The target is a bacterial chitin-binding protein, and the binder is a helical minibinder of 65 residues.

Target sequence: MMKKTVFAFTLSCLLASPAFSHGYITEPASRAANCKTGKNPAHMCGAVQWEPQSIEALSGYPEGYYPPDGQLASGGIERFLPLDVPRDNWHQMTVKPGTTMFTWKITAAHKTRNWRYYITRPDWHPGESLTRASFETKPFCFYDGKNQIPPQSVTHQCNIPERKGAQIIYGVWEIADTANSFYQVIDVRFD

Starting binder: MSREELISRLMDTMYQLFEVMFEYSDLKEKYKRHPKLAAAFAQIRRVIKYLIKKIIKLIQKLRKQ

In silico complex, binder last:
Amino acid sequence: MMKKTVFAFTLSCLLASPAFSHGYITEPASRAANCKTGKNPAHMCGAVQWEPQSIEALSGYPEGYYPPDGQLASGGIERFLPLDVPRDNWHQMTVKPGTTMFTWKITAAHKTRNWRYYITRPDWHPGESLTRASFETKPFCFYDGKNQIPPQSVTHQCNIPERKGAQIIYGVWEIADTANSFYQVIDVRFD
Amino acid sequence: MSREELISRLMDTMYQLFEVMFEYSDLKEKYKRHPKLAAAFAQIRRVIKYLIKKIIKLIQKLRKQ
């Protein structure tokens, strides 16, 4: 039963996945992006370090069931479940209230319905599981995708609300021509 | 042993359980044409997933003390 090497090396077959919509937030770097670069240690990350762009689940956040509460970071995808561990030591990107640029790297583009950004409630603190109750119900930033195919690099100007200390920003890229969205948790710290 | 060290050890155990869970997920798929064996692997995987959930709850409880 010691097949760690086989399991780890079969991960390369997952990188040959079909050409779906794929993308992740590179700036401020998402939790998944920090797993790819090694700012989050590999043992905390699991498979997402190889494919931060693959966190795809059914659309409908926050009104629908998906992603399930407690699985907002992984999208409910089993191989990405390590992202949902309620740690207090995920690498945090420093942000300030006011204008910030959010950049997606789009590795496989699709017609886009919208992008939305949510922030945790002010009284949220690290180590809690991420649920819908963790976040403000309305996004602080919204971009209409106009059912158009985005470029490979998409940057949105957003006005980040005032917060103190550690917070989470949750980015949602909703696809127009499938029933799915891409989900990205950004660990941030306000100084 | 300190609270922080206990939480760290629980996390180490949890990540080992993730590795085993993924192994049984692969075994379930590899033996999908053998219904009894695939079902046994799926059942073991579900038990491991339950244990991971319990460890997460314990860690959260320890943090609130």

The site centres on a helical stretch of the target (E78, R79, L81, P82) and the loop that follows it (V85 to D88), with H43, M44 and a second loop (G127 to S129) alongside. The binder faces it with helices 1 and 2. From here on, residues are the binder's unless marked as the target's. All structures and binding outcomes here come from a model, and none has been measured.

The first candidate, F18N, is predicted to impair binding. F18, on helix 1, rests against target L81, P82 and V85, and with asparagine the model cannot place the binder reliably. A small polar amide is probably a poor cover for this hydrophobic patch. The starting design remains the running best.

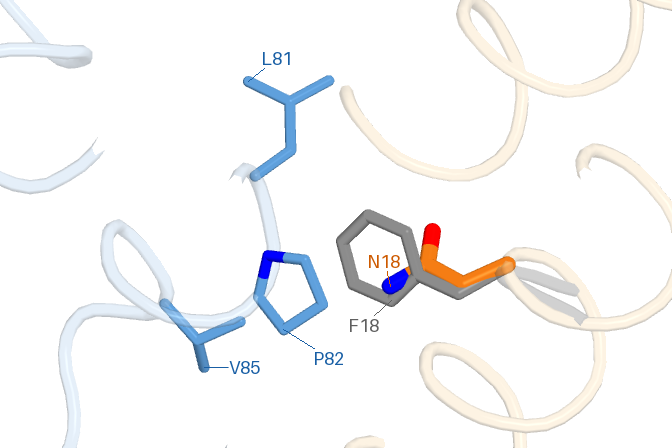
F18N laid onto the earlier pose, with the old side chain gray, the new one orange, and target L81, P82 and V85 blue. In every panel, a dashed line is a polar contact in that particular model; the text goes by what most predictions agree on, which may be fewer bonds.

With E23L, the predicted effect is neutral. E23, on helix 1, only grazes target M1 and K3, and leucine finds no lasting partner. The position seems peripheral, and E23 stays.

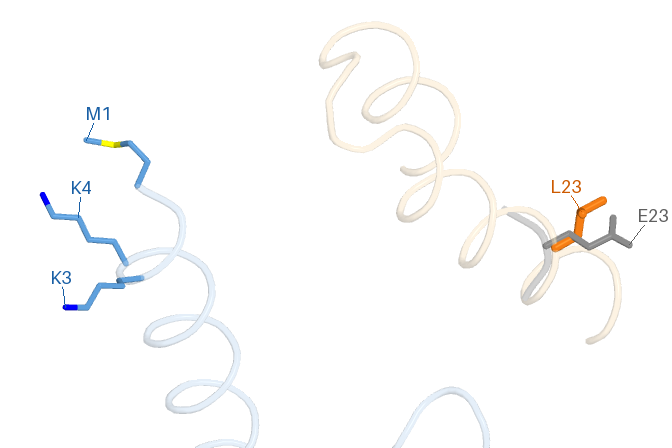
E23L with target M1, K3 and K4.

The candidate F18I+E19F is less likely to bind, by the model. It removes the ring covering target L81, P82 and V85 and adds one at a neighbouring position that had no stable contact. No dependable pose emerges. Losing F18 is a plausible cause, although the two replacements cannot be separated, and neither is kept.

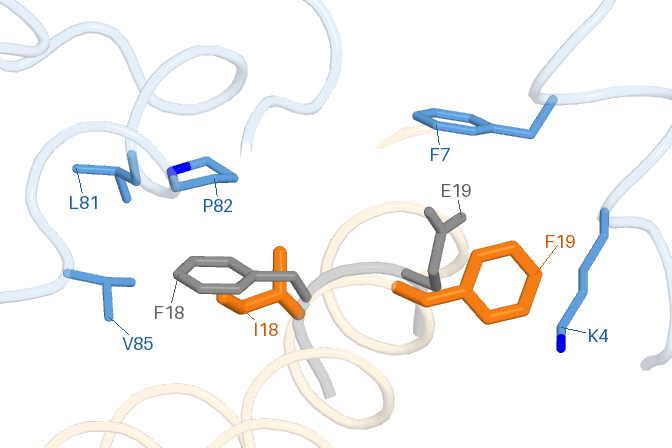
F18I+E19F laid onto the earlier pose, with target K4, F7, L81, P82 and V85.

M11F is predicted to improve binding greatly. On helix 1, M11 lies against target R87 alone, whereas phenylalanine reaches target V85 too. A flat, rigid ring probably suits both the valine and the long arginine side chain. Elsewhere, Q60 gains a hydrogen bond to the backbone of target G127, while Y15 and R63 lose some packing. This candidate becomes the running best.

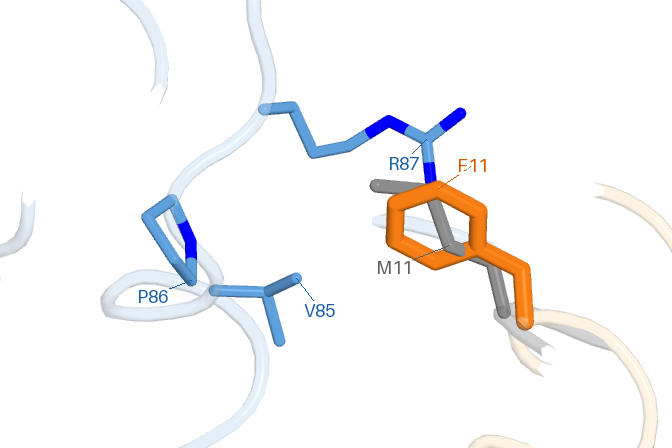
M11F with target V85, P86 and R87.

For Q60F, the predicted effect is strongly negative. Q60, on helix 2, touches target P86 and hydrogen-bonds to target S129 and the backbone of target G127. A phenylalanine side chain can make neither bond and adds bulk, which may explain why the binder's placement becomes uncertain. Q60 is retained.

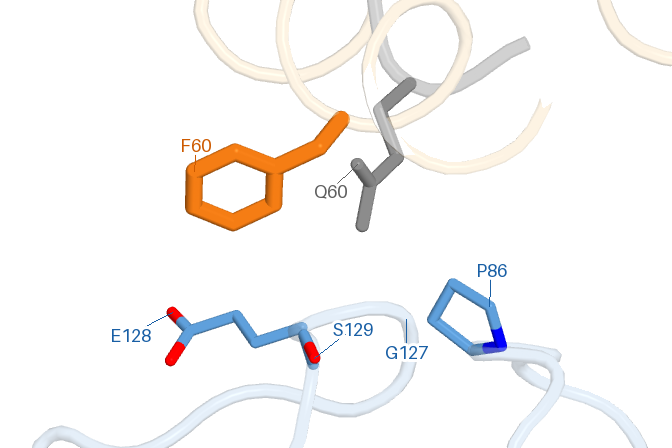
Q60F with target P86, G127, E128 and S129.

By the model, F18L+R45K is far less likely to bind. In the running best, F18 covers the hydrophobic patch and R45, on helix 2, forms a salt bridge with target E78. Both replacements conserve chemical class, yet the model settles on no clear arrangement. Side-chain shape may therefore matter, but neither replacement can be blamed alone. Both are dropped.

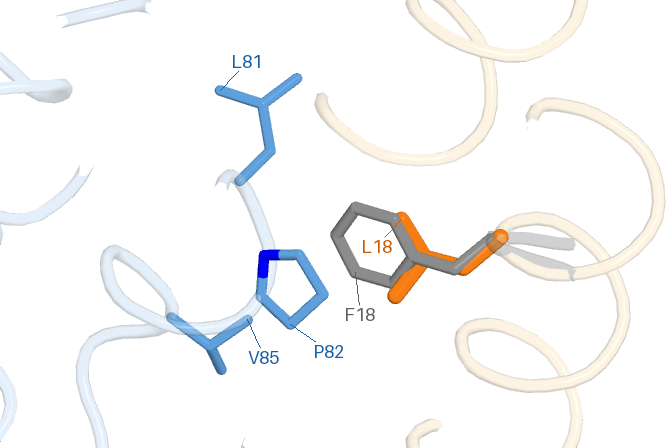
F18L laid onto the earlier pose, with target L81, P82 and V85.

S8E has a positive predicted effect. S8, on helix 1, has no regular partner, while the longer, negatively charged glutamate forms a salt bridge with target R87. F11 also picks up target P86, Y15 regains target V85, and R63 hydrogen-bonds to the backbone of target G127. The benefit may come from the charge pair, these adjustments, or both. S8E joins the running best.

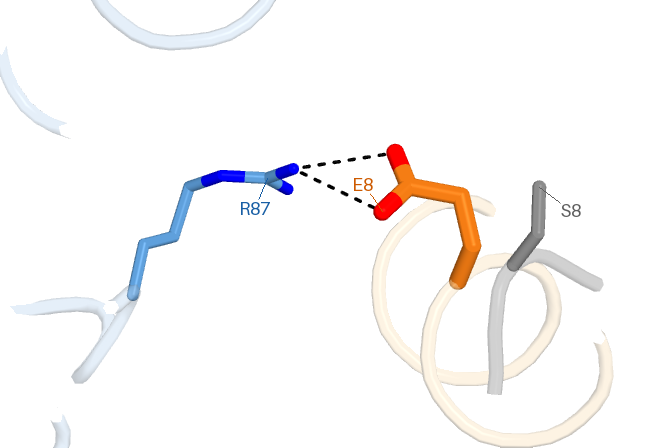
S8E with target R87.

F11L is predicted to impair binding severely. F11 spans target V85, P86 and R87, of which leucine keeps only the arginine, just as methionine did. Hydrophobicity alone thus seems insufficient here, and the breadth of an aromatic ring appears to count. F11 stays.

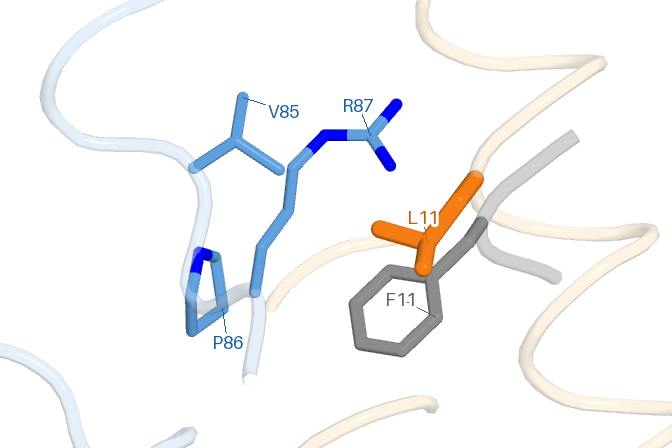
F11L with target V85, P86 and R87.

The candidate M14I is more likely to bind, by the model. M14, on helix 1, sits against target V85, which isoleucine only brushes, so the contacts do not explain the gain. The replacement is carried forward with M11F and S8E.

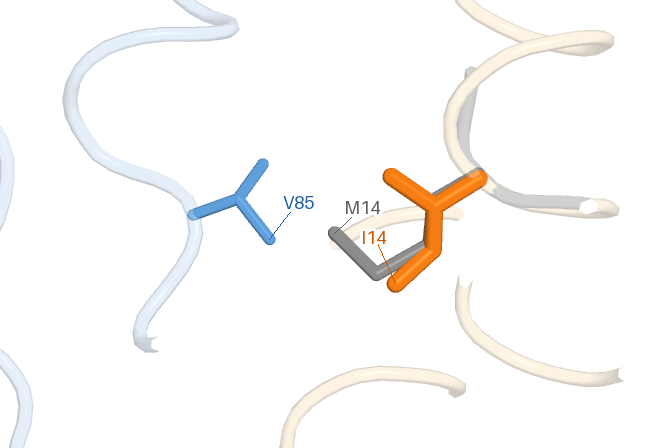
M14I with target V85.

F11Y+R45I is predicted to improve binding. Y11 keeps the ring against target V85 and R87 and adds a hydrogen bond to the backbone of target P86, presumably through its hydroxyl. I45 gives up the salt bridge to target E78, but K49, one turn along helix 2, takes it over. Q60 gains a hydrogen bond to the backbone of target G127, while R63 loses its bonds to the target backbone. Either replacement could account for the improvement, and both enter the running best.

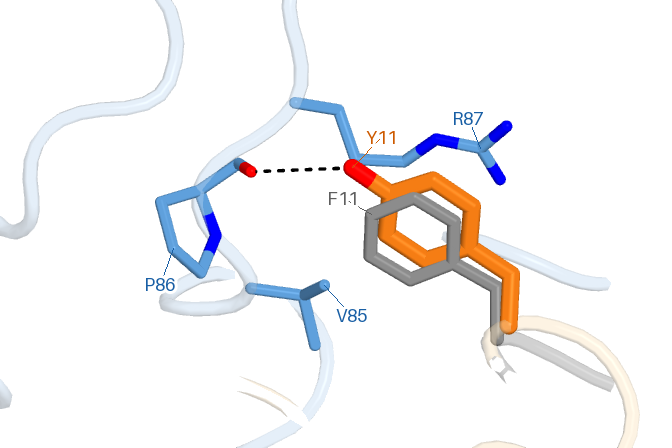
F11Y with target V85, P86 and R87.

R63Q leaves predicted binding about the same. R63, near the end of helix 2, now forms a salt bridge with target D88, and glutamine makes no persistent contact. Exposed charge pairs often contribute little because water competes for them, which may be the case here. The running best keeps R63.

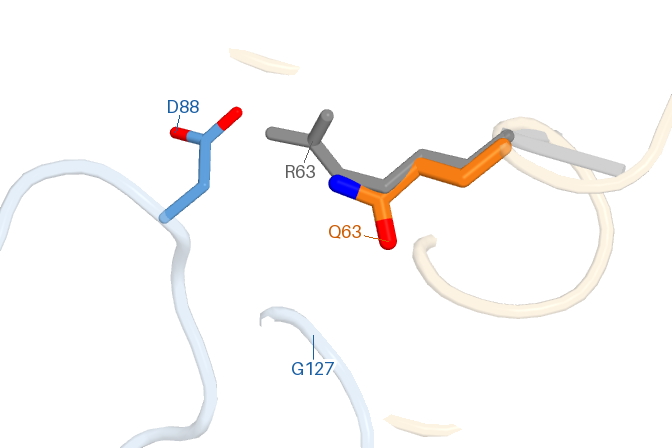
R63Q with target D88 and G127.

With E8Q, the binder is about as likely to bind, by the model. The salt bridge to target R87 disappears and M21 loses touch with target E78, while Q60 gains a hydrogen bond to target S129. That bond may compensate, or the advantage of glutamate over serine may not rest on charge alone. E8 remains.

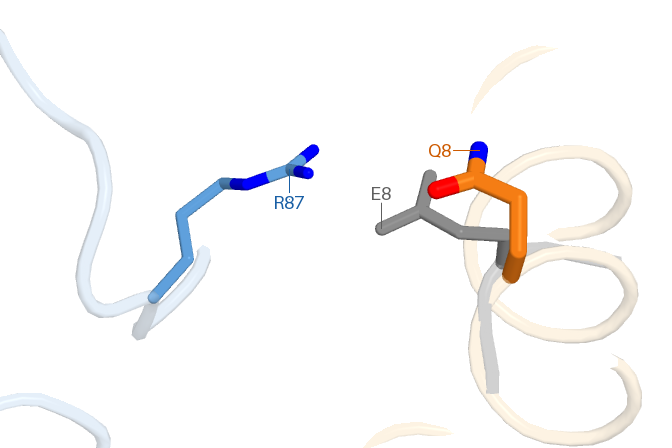
E8Q with target R87.

The predicted effect of F22E is negative. F22, on helix 1, lies across target R79 and P82, whereas glutamate hardly reaches that arginine despite its opposite charge. This surface appears to reward nonpolar packing more than an offered charge, and F22 stays.

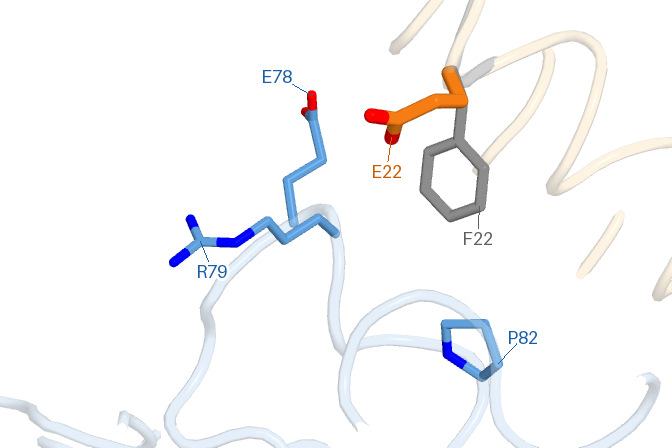
F22E with target E78, R79 and P82.

F18M makes the design less likely to bind, by the model. Methionine still meets target L81, P82 and V85, while hydrogen bonding to the target backbone shifts from Q60 to R63. With the same partners at position 18, the difference may lie in fit, a flexible chain covering the patch less well than a rigid ring. The running best is unchanged.

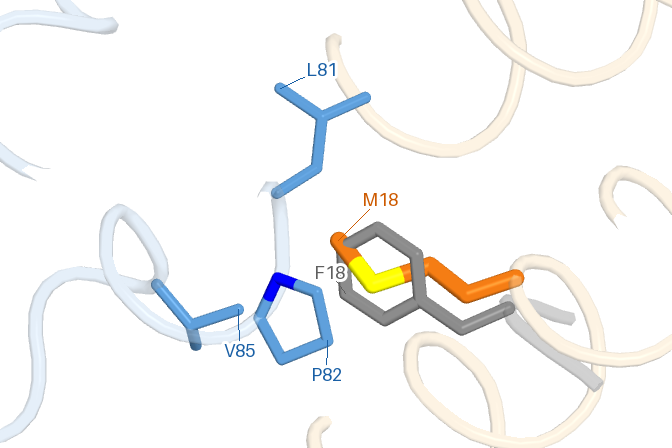
F18M with target L81, P82 and V85.

F22L+I45N is predicted to impair binding substantially. L22 touches target E78 and R79 but leaves target P82, while N45, like I45, only skims target E78. Lost packing on the proline would agree with F22E, but asparagine is also a poor helix former and could unsettle helix 2. Their shares are unknown, and neither is kept.

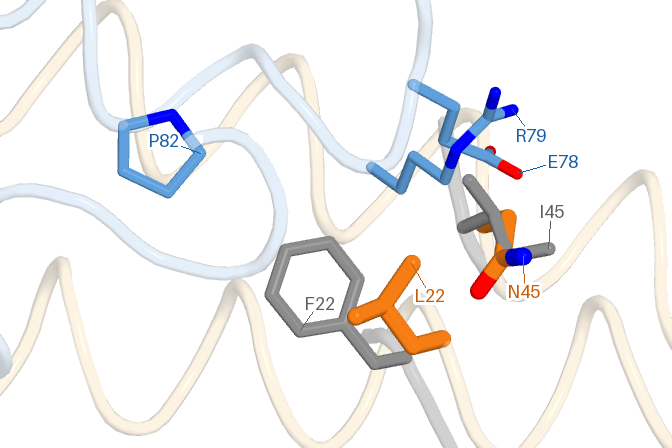
F22L+I45N with target E78, R79 and P82.

The best design overall carries S8E+M11Y+M14I+R45I relative to the start and is, by the model, far more likely to bind.

Final binder: MSREELIERLYDTIYQLFEVMFEYSDLKEKYKRHPKLAAAFAQIIRVIKYLIKKIIKLIQKLRKQ

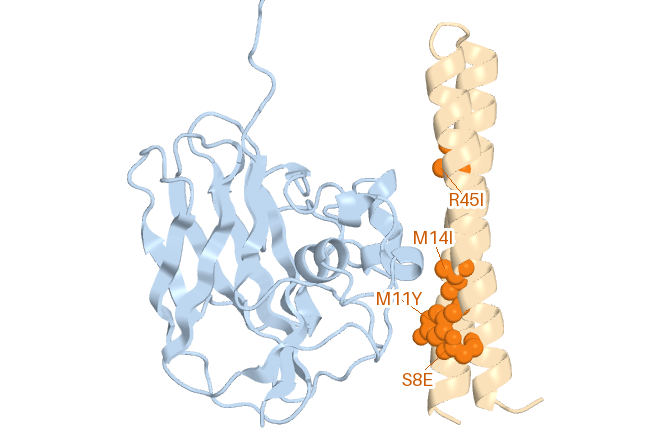
The final complex, with the target pale blue, the binder pale orange, and side chains that differ from the start as orange spheres.

For this target, the predictions favor a row of aromatic side chains along helix 1. Position 11 does best with tyrosine or phenylalanine against target V85 and R87, position 18 with phenylalanine over target L81, P82 and V85, and position 22 with phenylalanine across target R79 and P82. Y15 completes the row, touching target H43, M44, V85 and R87, though no candidate varies it. At position 14, isoleucine is preferred to methionine.

Around this core, the predictions favor glutamine at position 60, able to hydrogen-bond to the target's G127 loop, and glutamate or glutamine at position 8. K49 pairs with target E78 and I56 rests on target P86, but neither is tested directly. Positions 23 and 63 tolerate the replacements tried. The changes to avoid, by the model, are aliphatic or polar side chains in place of the rings at 11, 18 and 22, and a bulky nonpolar ring at 60.